Scientist: The target is the flagellar protein FliT from Thalassomonas: MDKNKLVLSMRKNITLLTKAMVVAANDFQINRVAELDQKVTQLLSQLIDKPELRNALKTELDALYQSHQRLLQDCRLGRDAIRESLKYLQKNKEGLLAYQEMDEQ

The starting nanobody, numbered sequentially along its chain: QVQLQESGGGLVQPGGSLRLSCAASGFTFSDYYMRWYRQAPGEEREFVAFISGRLGTTNYADSVKGRFTISRDNGKNTLYLQMNSLKPEDTAVYFCVAFNWSFDPSWGQGTQVTVSS

A model of the two together, with the target as the first chain:
Amino acid sequence: MDKNKLVLSMRKNITLLTKAMVVAANDFQINRVAELDQKVTQLLSQLIDKPELRNALKTELDALYQSHQRLLQDCRLGRDAIRESLKYLQKNKEGLLAYQEMDEQ
Amino acid sequence: QVQLQESGGGLVQPGGSLRLSCAASGFTFSDYYMRWYRQAPGEEREFVAFISGRLGTTNYADSVKGRFTISRDNGKNTLYLQMNSLKPEDTAVYFCVAFNWSFDPSWGQGTQVTVSS
């Protein structure tokens, strides 16, 4: 595969991933955060050793970075809010246990 | 000034196991992606495994998938590589690498892993 075709393919993939992360953040899709982080991890793993590719994709990577940081921040805030709510309600055994699954460790 | 120190390397028989550690200091460990690379004599450095900072999302080279497990303990600022079912082709110096979105990686000194009868 020539270098230009690889750059175009990766640009498209990064742009799609950025859009997915923006949608997940806007729609508070906390359950997708791990999936999207896996895709970012795979992408970064491909790019770490390829500085020419990174330079060619700098604009797209900057946008991806910003959307990824926003998603992680929104995930942290949503998880913290659920934890506080669950602490408050745990004595009453109401059906909020499903929210604890978002704090998987 | 990122500081990384690997340990846990050594000599092991084929089929054996080792656990590598990488102690980290001088930065907010949970904000950094961590990697293991390896380099056999006369070869270029080869990616082994990658783990994200806060969520711990992992990715592996095909050659180690199912045999190696990368993990981190952000409370102890330590990265791990559990290596099972070791083969002679796993013989290499293994490097711990700290990485963020500036793509300016910091490397440890390496630890030797030798898989031989």
């Amino acid at each position: 595969m020539d270098k230009n075709k690889l750059v175009l393919s990766m640009r498209k993939n990064i742009t799609l991933l950025t859009k997915a992360m923006v949608v997940a953040a806007n729609d508070f899709q906390i359950n997708r955060v791990a999936e999207l982080d896996q895709k970012v991890t795979q992408l970064l793993s491909q790019l770490i050793d390829k500085p020419e590719l990174r330079n060619a994709l700098k604009t797209e990577l900057d946008a991806l970075y910003q959307s990824h940081q926003r998603l992680l921040q929104d995930c942290r805030l949503g998880r913290d809010a659920i934890r506080e709510s669950l602490k408050y309600l745990q004595k009453n055994k109401e059906g909020l246990l499903a929210y604890q699954e978002m704090d998987e460790q | 000034q990122v500081q990384l120190q690997e340990s846990g390397g050594g000599l092991v028989q084929p089929g054996g196991s080792l656990r590598l550690s990488c102690a980290a200091s001088g930065f907010t460990f949970s904000d950094y992606y961590m990697r293991w690379y390896r380099q056999a004599p006369g070869e270029e450095r080869e990616f082994v495994a990658f783990i994200s900072g806060r969520l711990g999302t992992t990715n592996y080279a095909d050659s180690v998938k199912g045999r190696f497990t990368i993990s981190r303990d952000n409370g102890k600022n330590t990265l791990y590589l559990q290596m099972n079912s070791l083969k002679p082709e796993d013989t290499a110096v293994y490097f711990c690498v700290a990485f963020n979105w500036s793509f300016d990686p910091s490397w440890g000194q390496g630890t030797q892993v030798t898989v031989s009868s």

Colleague: All structures and outcomes here are computed predictions, not experimental measurements.

Scientist: For the first trial, how would you tag the binder swap p.Tyr33Leu: better, worse or tie?

Colleague: Worse, by prediction, so the starting design remains our template. Tyr33 in CDR1 rests against the target's Leu44, and with leucine the binder has no reliable placement. Hydrophobicity alone may not replace the ring's reach.

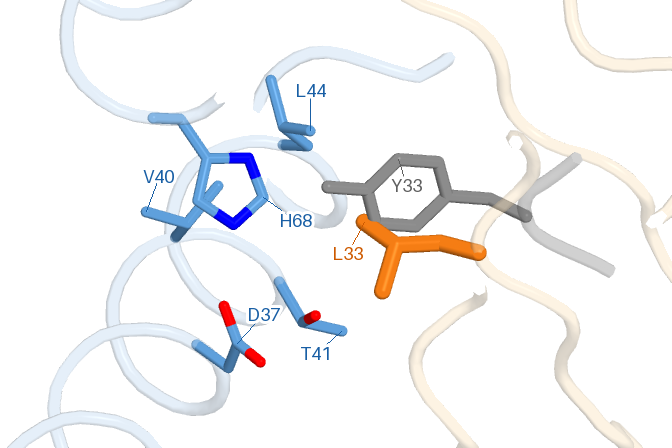
Here p.Tyr33Leu is shown near the target's Thr41 and Leu44, with the old side chain gray, the new one orange and target residues blue. Each close-up shows one of several predicted models, with close polar atoms joined by dashes; the discussion ignores those that don't recur across predictions.

Scientist: Keep or toss p.Thr58Ala?

Colleague: Keep; predicted binding improves, making this the template. This CDR2 position hydrogen-bonds to the target's Gln38 through its backbone, which alanine does too. The binder's Tyr33 and Thr57 also gain contact with the target's Thr41, so a smaller side chain may let the loop settle.

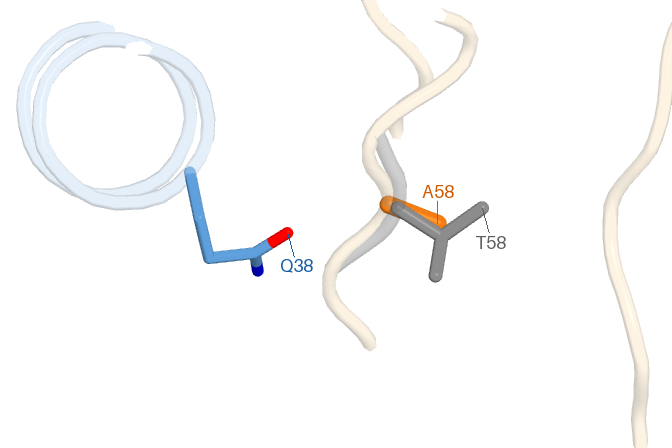
The p.Thr58Ala swap beside the target's Gln38.

Scientist: With p.Leu55Lys + p.Thr57Lys, is binding tightened or loosened?

Colleague: Greatly loosened, the prediction suggests. In the template's CDR2, Leu55 lies against the target's Val33, Asp37 and Leu72, while Thr57 hydrogen-bonds to its Asp37 and Thr41. The variant has no dependable pose. Long, charged lysines probably fit poorly despite the nearby aspartate, though neither swap can be blamed separately.

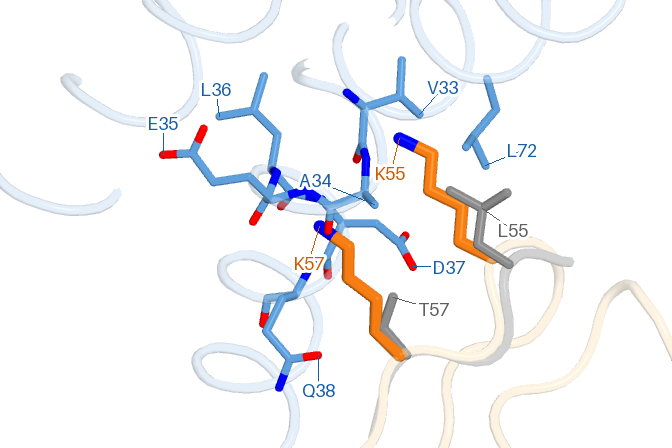
The p.Leu55Lys + p.Thr57Lys variant laid onto the template's pose, near the target's Val33, Asp37, Gln38 and Leu72.

Scientist: Does p.Phe99Ile damage the interface?

Colleague: Yes, predicted binding suffers badly. Phe99 in CDR3 leans on the target's Ile48, and with isoleucine the docking becomes uncertain. A branched chain presumably cannot stand in for the flat ring.

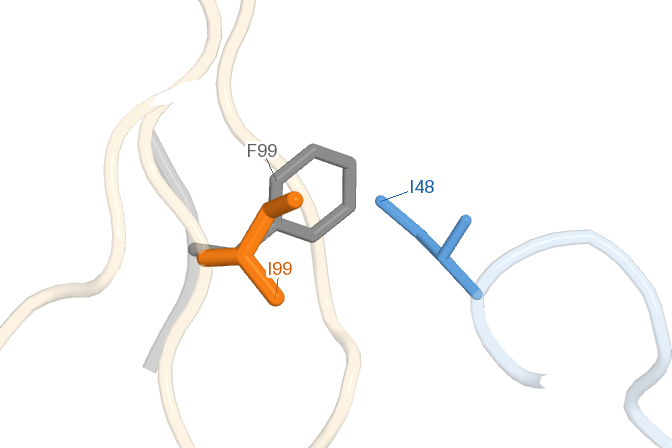
The p.Phe99Ile swap beside the target's Ile48.

Scientist: Is binding gained or reduced with p.Arg54Lys + p.Pro105Gln?

Colleague: Gained, as modelled, and both swaps enter the template. In CDR2, Arg54 has no consistent partner, whereas lysine meets the target's Leu72, plausibly through its hydrocarbon stretch. Position 105 in CDR3 makes no lasting contact either way, but the binder's Phe103 now reaches the target's Leu47. The credit cannot be divided between the swaps.

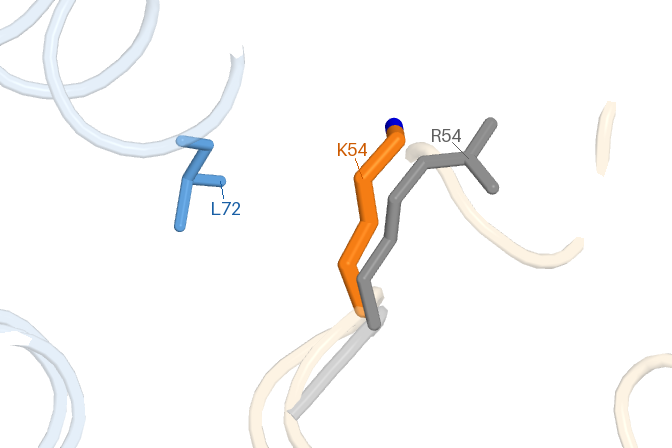
The p.Arg54Lys swap beside the target's Leu72.

Scientist: Better, worse or tie for p.Ala58Thr + p.Gln105Gly?

Colleague: Much worse, by prediction. The backbone bond to the target's Gln38 survives, and position 105 still lacks a steady partner. However, the binder's Phe50 loses the target's Leu44 and Ile48, and its Lys54 loses Leu72, although its Phe99 picks up Leu44. Threonine's bulk, glycine's flexibility or both may shift the fit.

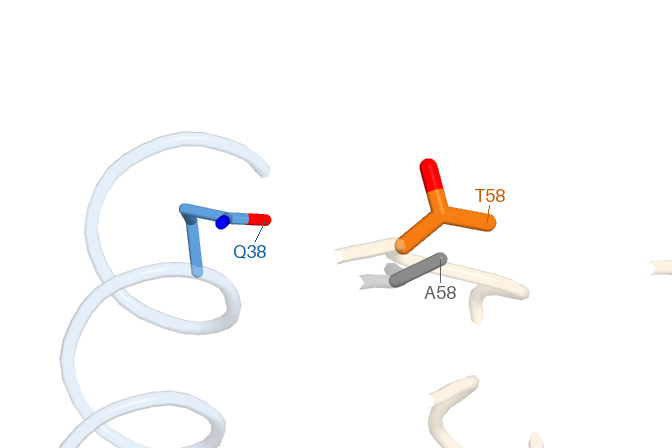
The p.Ala58Thr swap beside the target's Gln38.

Scientist: Would you keep or toss p.Phe50Tyr + p.Phe103Asn?

Colleague: Toss; computed binding worsens sharply, with no trustworthy pose. Phe50 in CDR2 covers the target's Thr41, Leu44, Ser45 and Ile48, and Phe103 in CDR3 meets its Leu44, Leu47, Ile48 and Arg54. Both swaps bring polar groups to a largely oily patch, so either could be responsible.

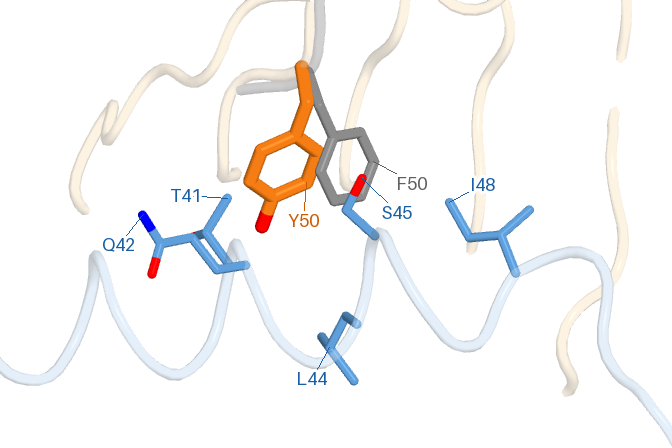
The p.Phe50Tyr swap, with the variant laid onto the template's pose, near the target's Thr41, Leu44, Ser45 and Ile48.

Scientist: Does p.Phe99Tyr tighten or loosen binding?

Colleague: It loosens it, going by the prediction. Tyrosine touches the target's Ile48 just as phenylalanine does, so the contacts don't explain the loss. The added hydroxyl may be awkward to bury.

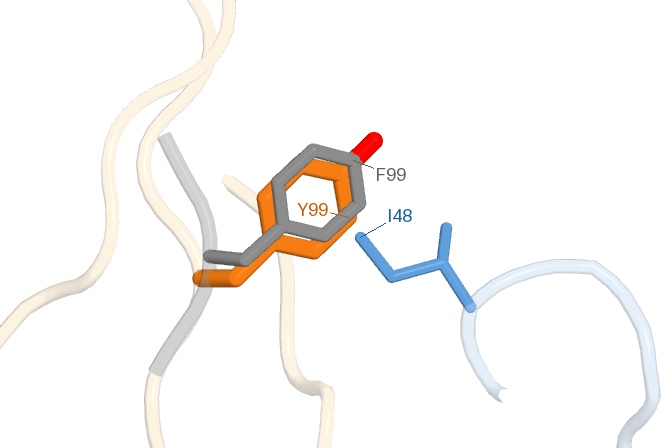
The p.Phe99Tyr swap beside the target's Ile48.

Scientist: Can you tell me whether p.Ser52Asn + p.Trp101Leu harms the interface?

Colleague: Yes, binding is expected to suffer heavily. Ser52 in CDR2 hydrogen-bonds to the target's Asp37, and Trp101 in CDR3 nestles among its Val40, Leu44, Leu64, Tyr65 and His68. The variant finds no convincing placement. Asparagine may crowd its site, or leucine may underfill the pocket.

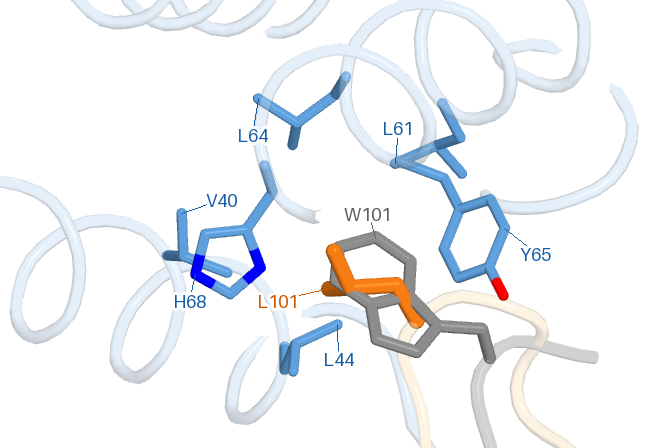
The p.Trp101Leu swap among the target's Val40, Leu44, Leu64, Tyr65 and His68.

Scientist: Is binding gained or reduced with p.Phe103Ser?

Colleague: Sharply reduced in the prediction, and the pose is unresolved. Serine is probably too small and polar to cover the target's Leu44, Leu47 and Ile48 as the ring does. Losing this phenylalanine is costly even with the binder's Phe50 intact.

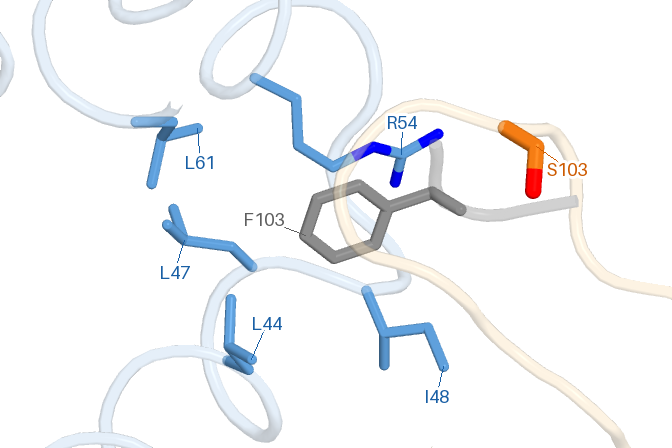
The p.Phe103Ser swap near the target's Leu44, Leu47, Ile48 and Arg54.

Scientist: How would you tag p.Ala58Thr alone?

Colleague: Worse, as computed. Threonine now only grazes the target's Gln38, and the binder's Phe50 again loses the target's Leu44 and Ile48. The binder's Phe99 and Gln105 pick those up, apparently without compensating. The drop is smaller than with p.Gln105Gly included, suggesting that glycine carries its own cost.

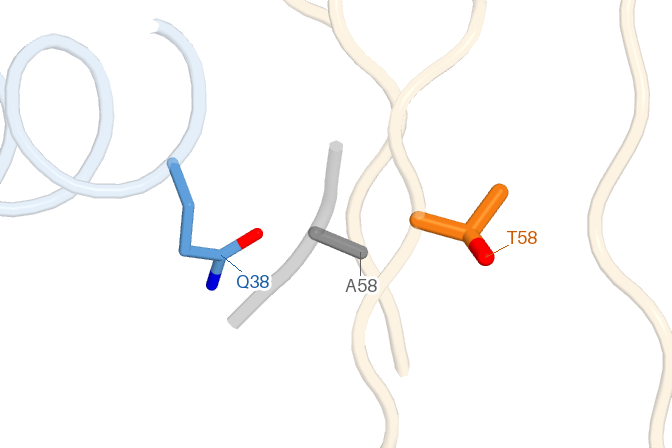
The p.Ala58Thr swap beside the target's Gln38.

Scientist: Keep or toss p.Trp101Ile?

Colleague: Toss; predicted binding falls steeply, and no pose is credible. Isoleucine is hydrophobic, but likely too compact to span the target's pocket from Val40 to Tyr65 as tryptophan does.

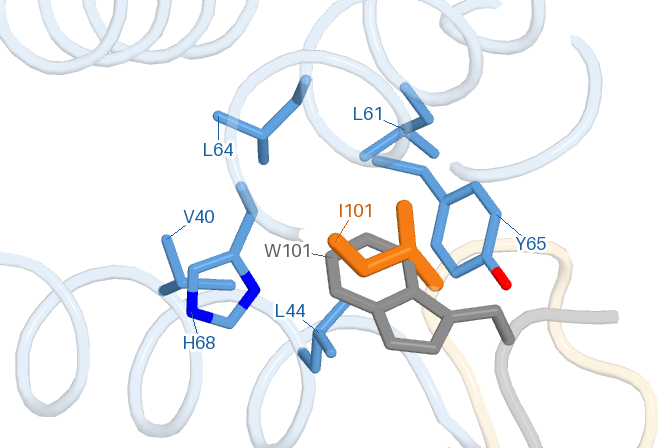
The p.Trp101Ile swap among the target's Val40, Leu44, Leu64, Tyr65 and His68.

Scientist: And with p.Trp101Ser, tightened or loosened?

Colleague: Much loosened, by the look of the prediction, which again cannot place the binder reliably. Serine offers neither bulk nor a nonpolar face, presumably leaving the same pocket empty.

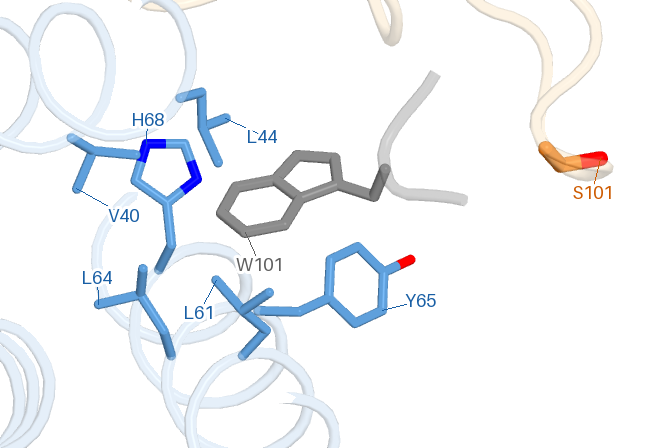
The p.Trp101Ser variant laid onto the template's pose, near the target's Val40, Leu44, Leu64, Tyr65 and His68.

Scientist: Does p.Thr57Ser damage the interface?

Colleague: No, predicted binding benefits, and this becomes the template. Serine keeps the hydrogen bond to the target's Asp37, trades the one to its Thr41 for simple contact, and adds one to its Gln38 backbone. The binder's Asn59 also gains a hydrogen bond to the target's Ser45. Shedding a methyl while keeping the hydroxyl may let CDR2 sit closer.

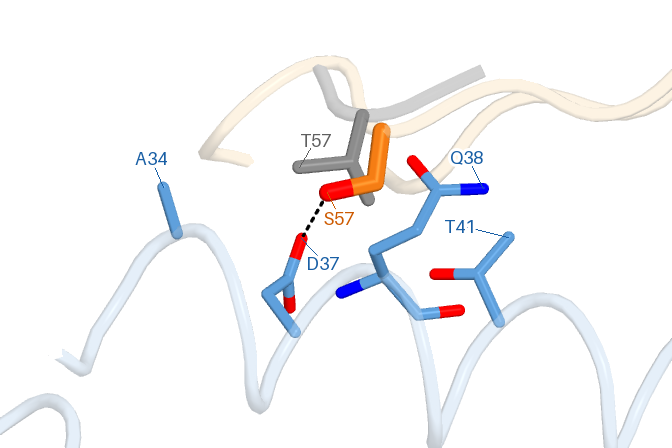
The p.Thr57Ser swap near the target's Asp37, Gln38 and Thr41.

Scientist: Is binding gained or reduced with p.Arg35Gln?

Colleague: Reduced, as modelled. Arg35 in CDR1 forms a salt bridge with the target's Asp49, hydrogen-bonds to its Ser45 side chain and backbone, and lies along its Ile48. Glutamine, shorter and neutral, merely brushes Ile48, so reach and charge probably both matter.

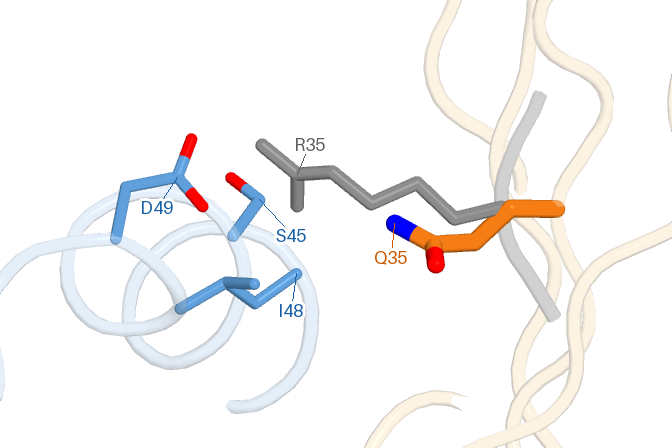
The p.Arg35Gln swap near the target's Ser45, Ile48 and Asp49.

Scientist: Better, worse or tie for p.Arg35Pro?

Colleague: Far worse, by prediction. Proline forfeits the same polar bonds and hardly meets the target's Ile48, while the binder's Ser52 loses the target's Thr41. Proline may also distort the binder's backbone, which would account for a larger drop than with glutamine.

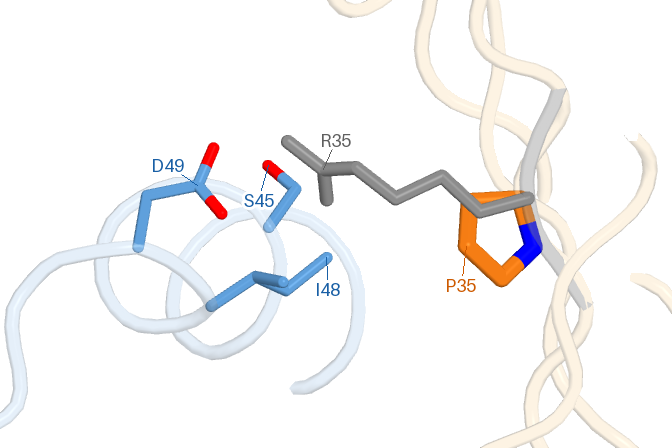
The p.Arg35Pro swap near the target's Ser45, Ile48 and Asp49.

Scientist: Keep or toss p.Ser57Gly + p.Trp101Tyr?

Colleague: Toss; expected binding worsens greatly. Glycine gives up serine's hydrogen bonds and only skims the target's Asp37, Gln38 and Thr41. Tyrosine hydrogen-bonds to the target's His68 but no longer reaches its Val40. Both sites seem to lose grip, and their shares are unclear.

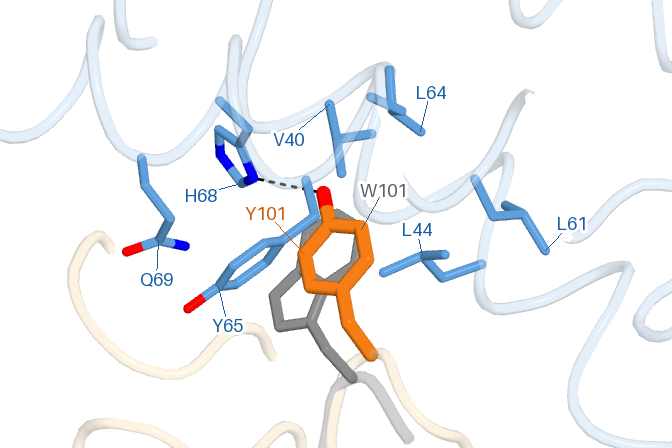
The p.Trp101Tyr swap among the target's Val40, Leu44, Leu64, Tyr65 and His68.

Scientist: With p.Ser57Thr + p.Trp101Tyr, is binding tightened or loosened?

Colleague: Strongly loosened, the prediction indicates. Threonine keeps the bond to the target's Asp37 but loses the one to its Gln38 backbone. Tyrosine again bonds to the target's His68, yet misses its Val40 and Leu64. That casts suspicion on the smaller ring, but threonine already trails serine, so tyrosine's effect isn't isolated.

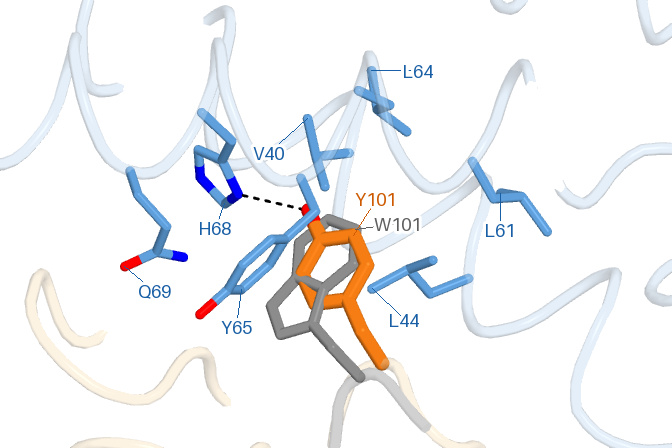
The p.Trp101Tyr swap near the target's Val40, Leu44, Leu64, Tyr65 and His68.

Scientist: Does p.Phe50Ser harm the interface?

Colleague: Yes, predicted binding suffers. Serine scarcely reaches the target's Thr41 and Ser45 and leaves its Leu44 and Ile48, while the binder's Arg35 loses its hydrogen bonds to that Ser45. The binder's Phe99 and Gln105 pick up Leu44 and Ile48, perhaps cushioning the loss.

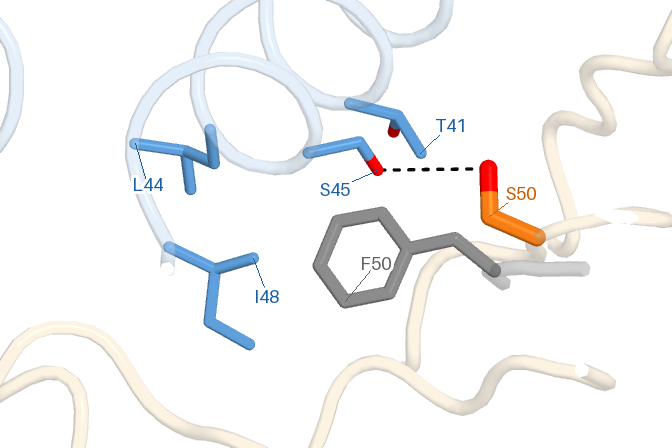
The p.Phe50Ser swap near the target's Thr41, Leu44, Ser45 and Ile48.

Scientist: Which design comes out best overall?

Colleague: The template carrying p.Arg54Lys + p.Thr57Ser + p.Thr58Ala + p.Pro105Gln, with a confidently modelled interface and far better predicted binding than the start: QVQLQESGGGLVQPGGSLRLSCAASGFTFSDYYMRWYRQAPGEEREFVAFISGKLGSANYADSVKGRFTISRDNGKNTLYLQMNSLKPEDTAVYFCVAFNWSFDQSWGQGTQVTVSS

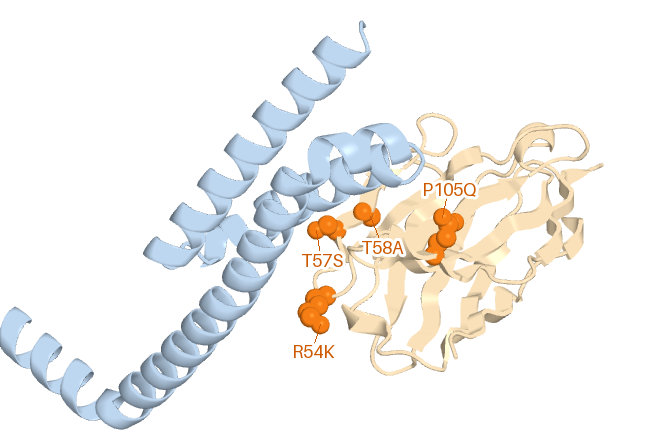
The whole final complex, with the target pale blue, the binder pale orange and side chains that differ from the start as orange spheres.

Scientist: So what does this target want from a binder?

Colleague: The predictions favor aromatic cover over its hydrophobic helical face. The binder's Trp101 fills the pocket around the target's Val40, Leu64 and Tyr65, while the binder's Tyr33, Phe50, Phe99 and Phe103 surround the target's Leu44 and Ile48. At the polar edges, they favor the binder's Arg35 facing the target's Ser45 and Asp49, and a compact CDR2, with Ser57 and Ala58, against the target's Asp37 and Gln38. The binder's Ser52, Lys54, Leu55 and Gln105 belong to the favored design too, though none is tested alone.

They argue against replacing the binder's rings with aliphatic or small polar side chains, adding a hydroxyl at 99, putting glutamine or proline at 35, threonine at 57 or 58, or lysines at 55 and 57 together.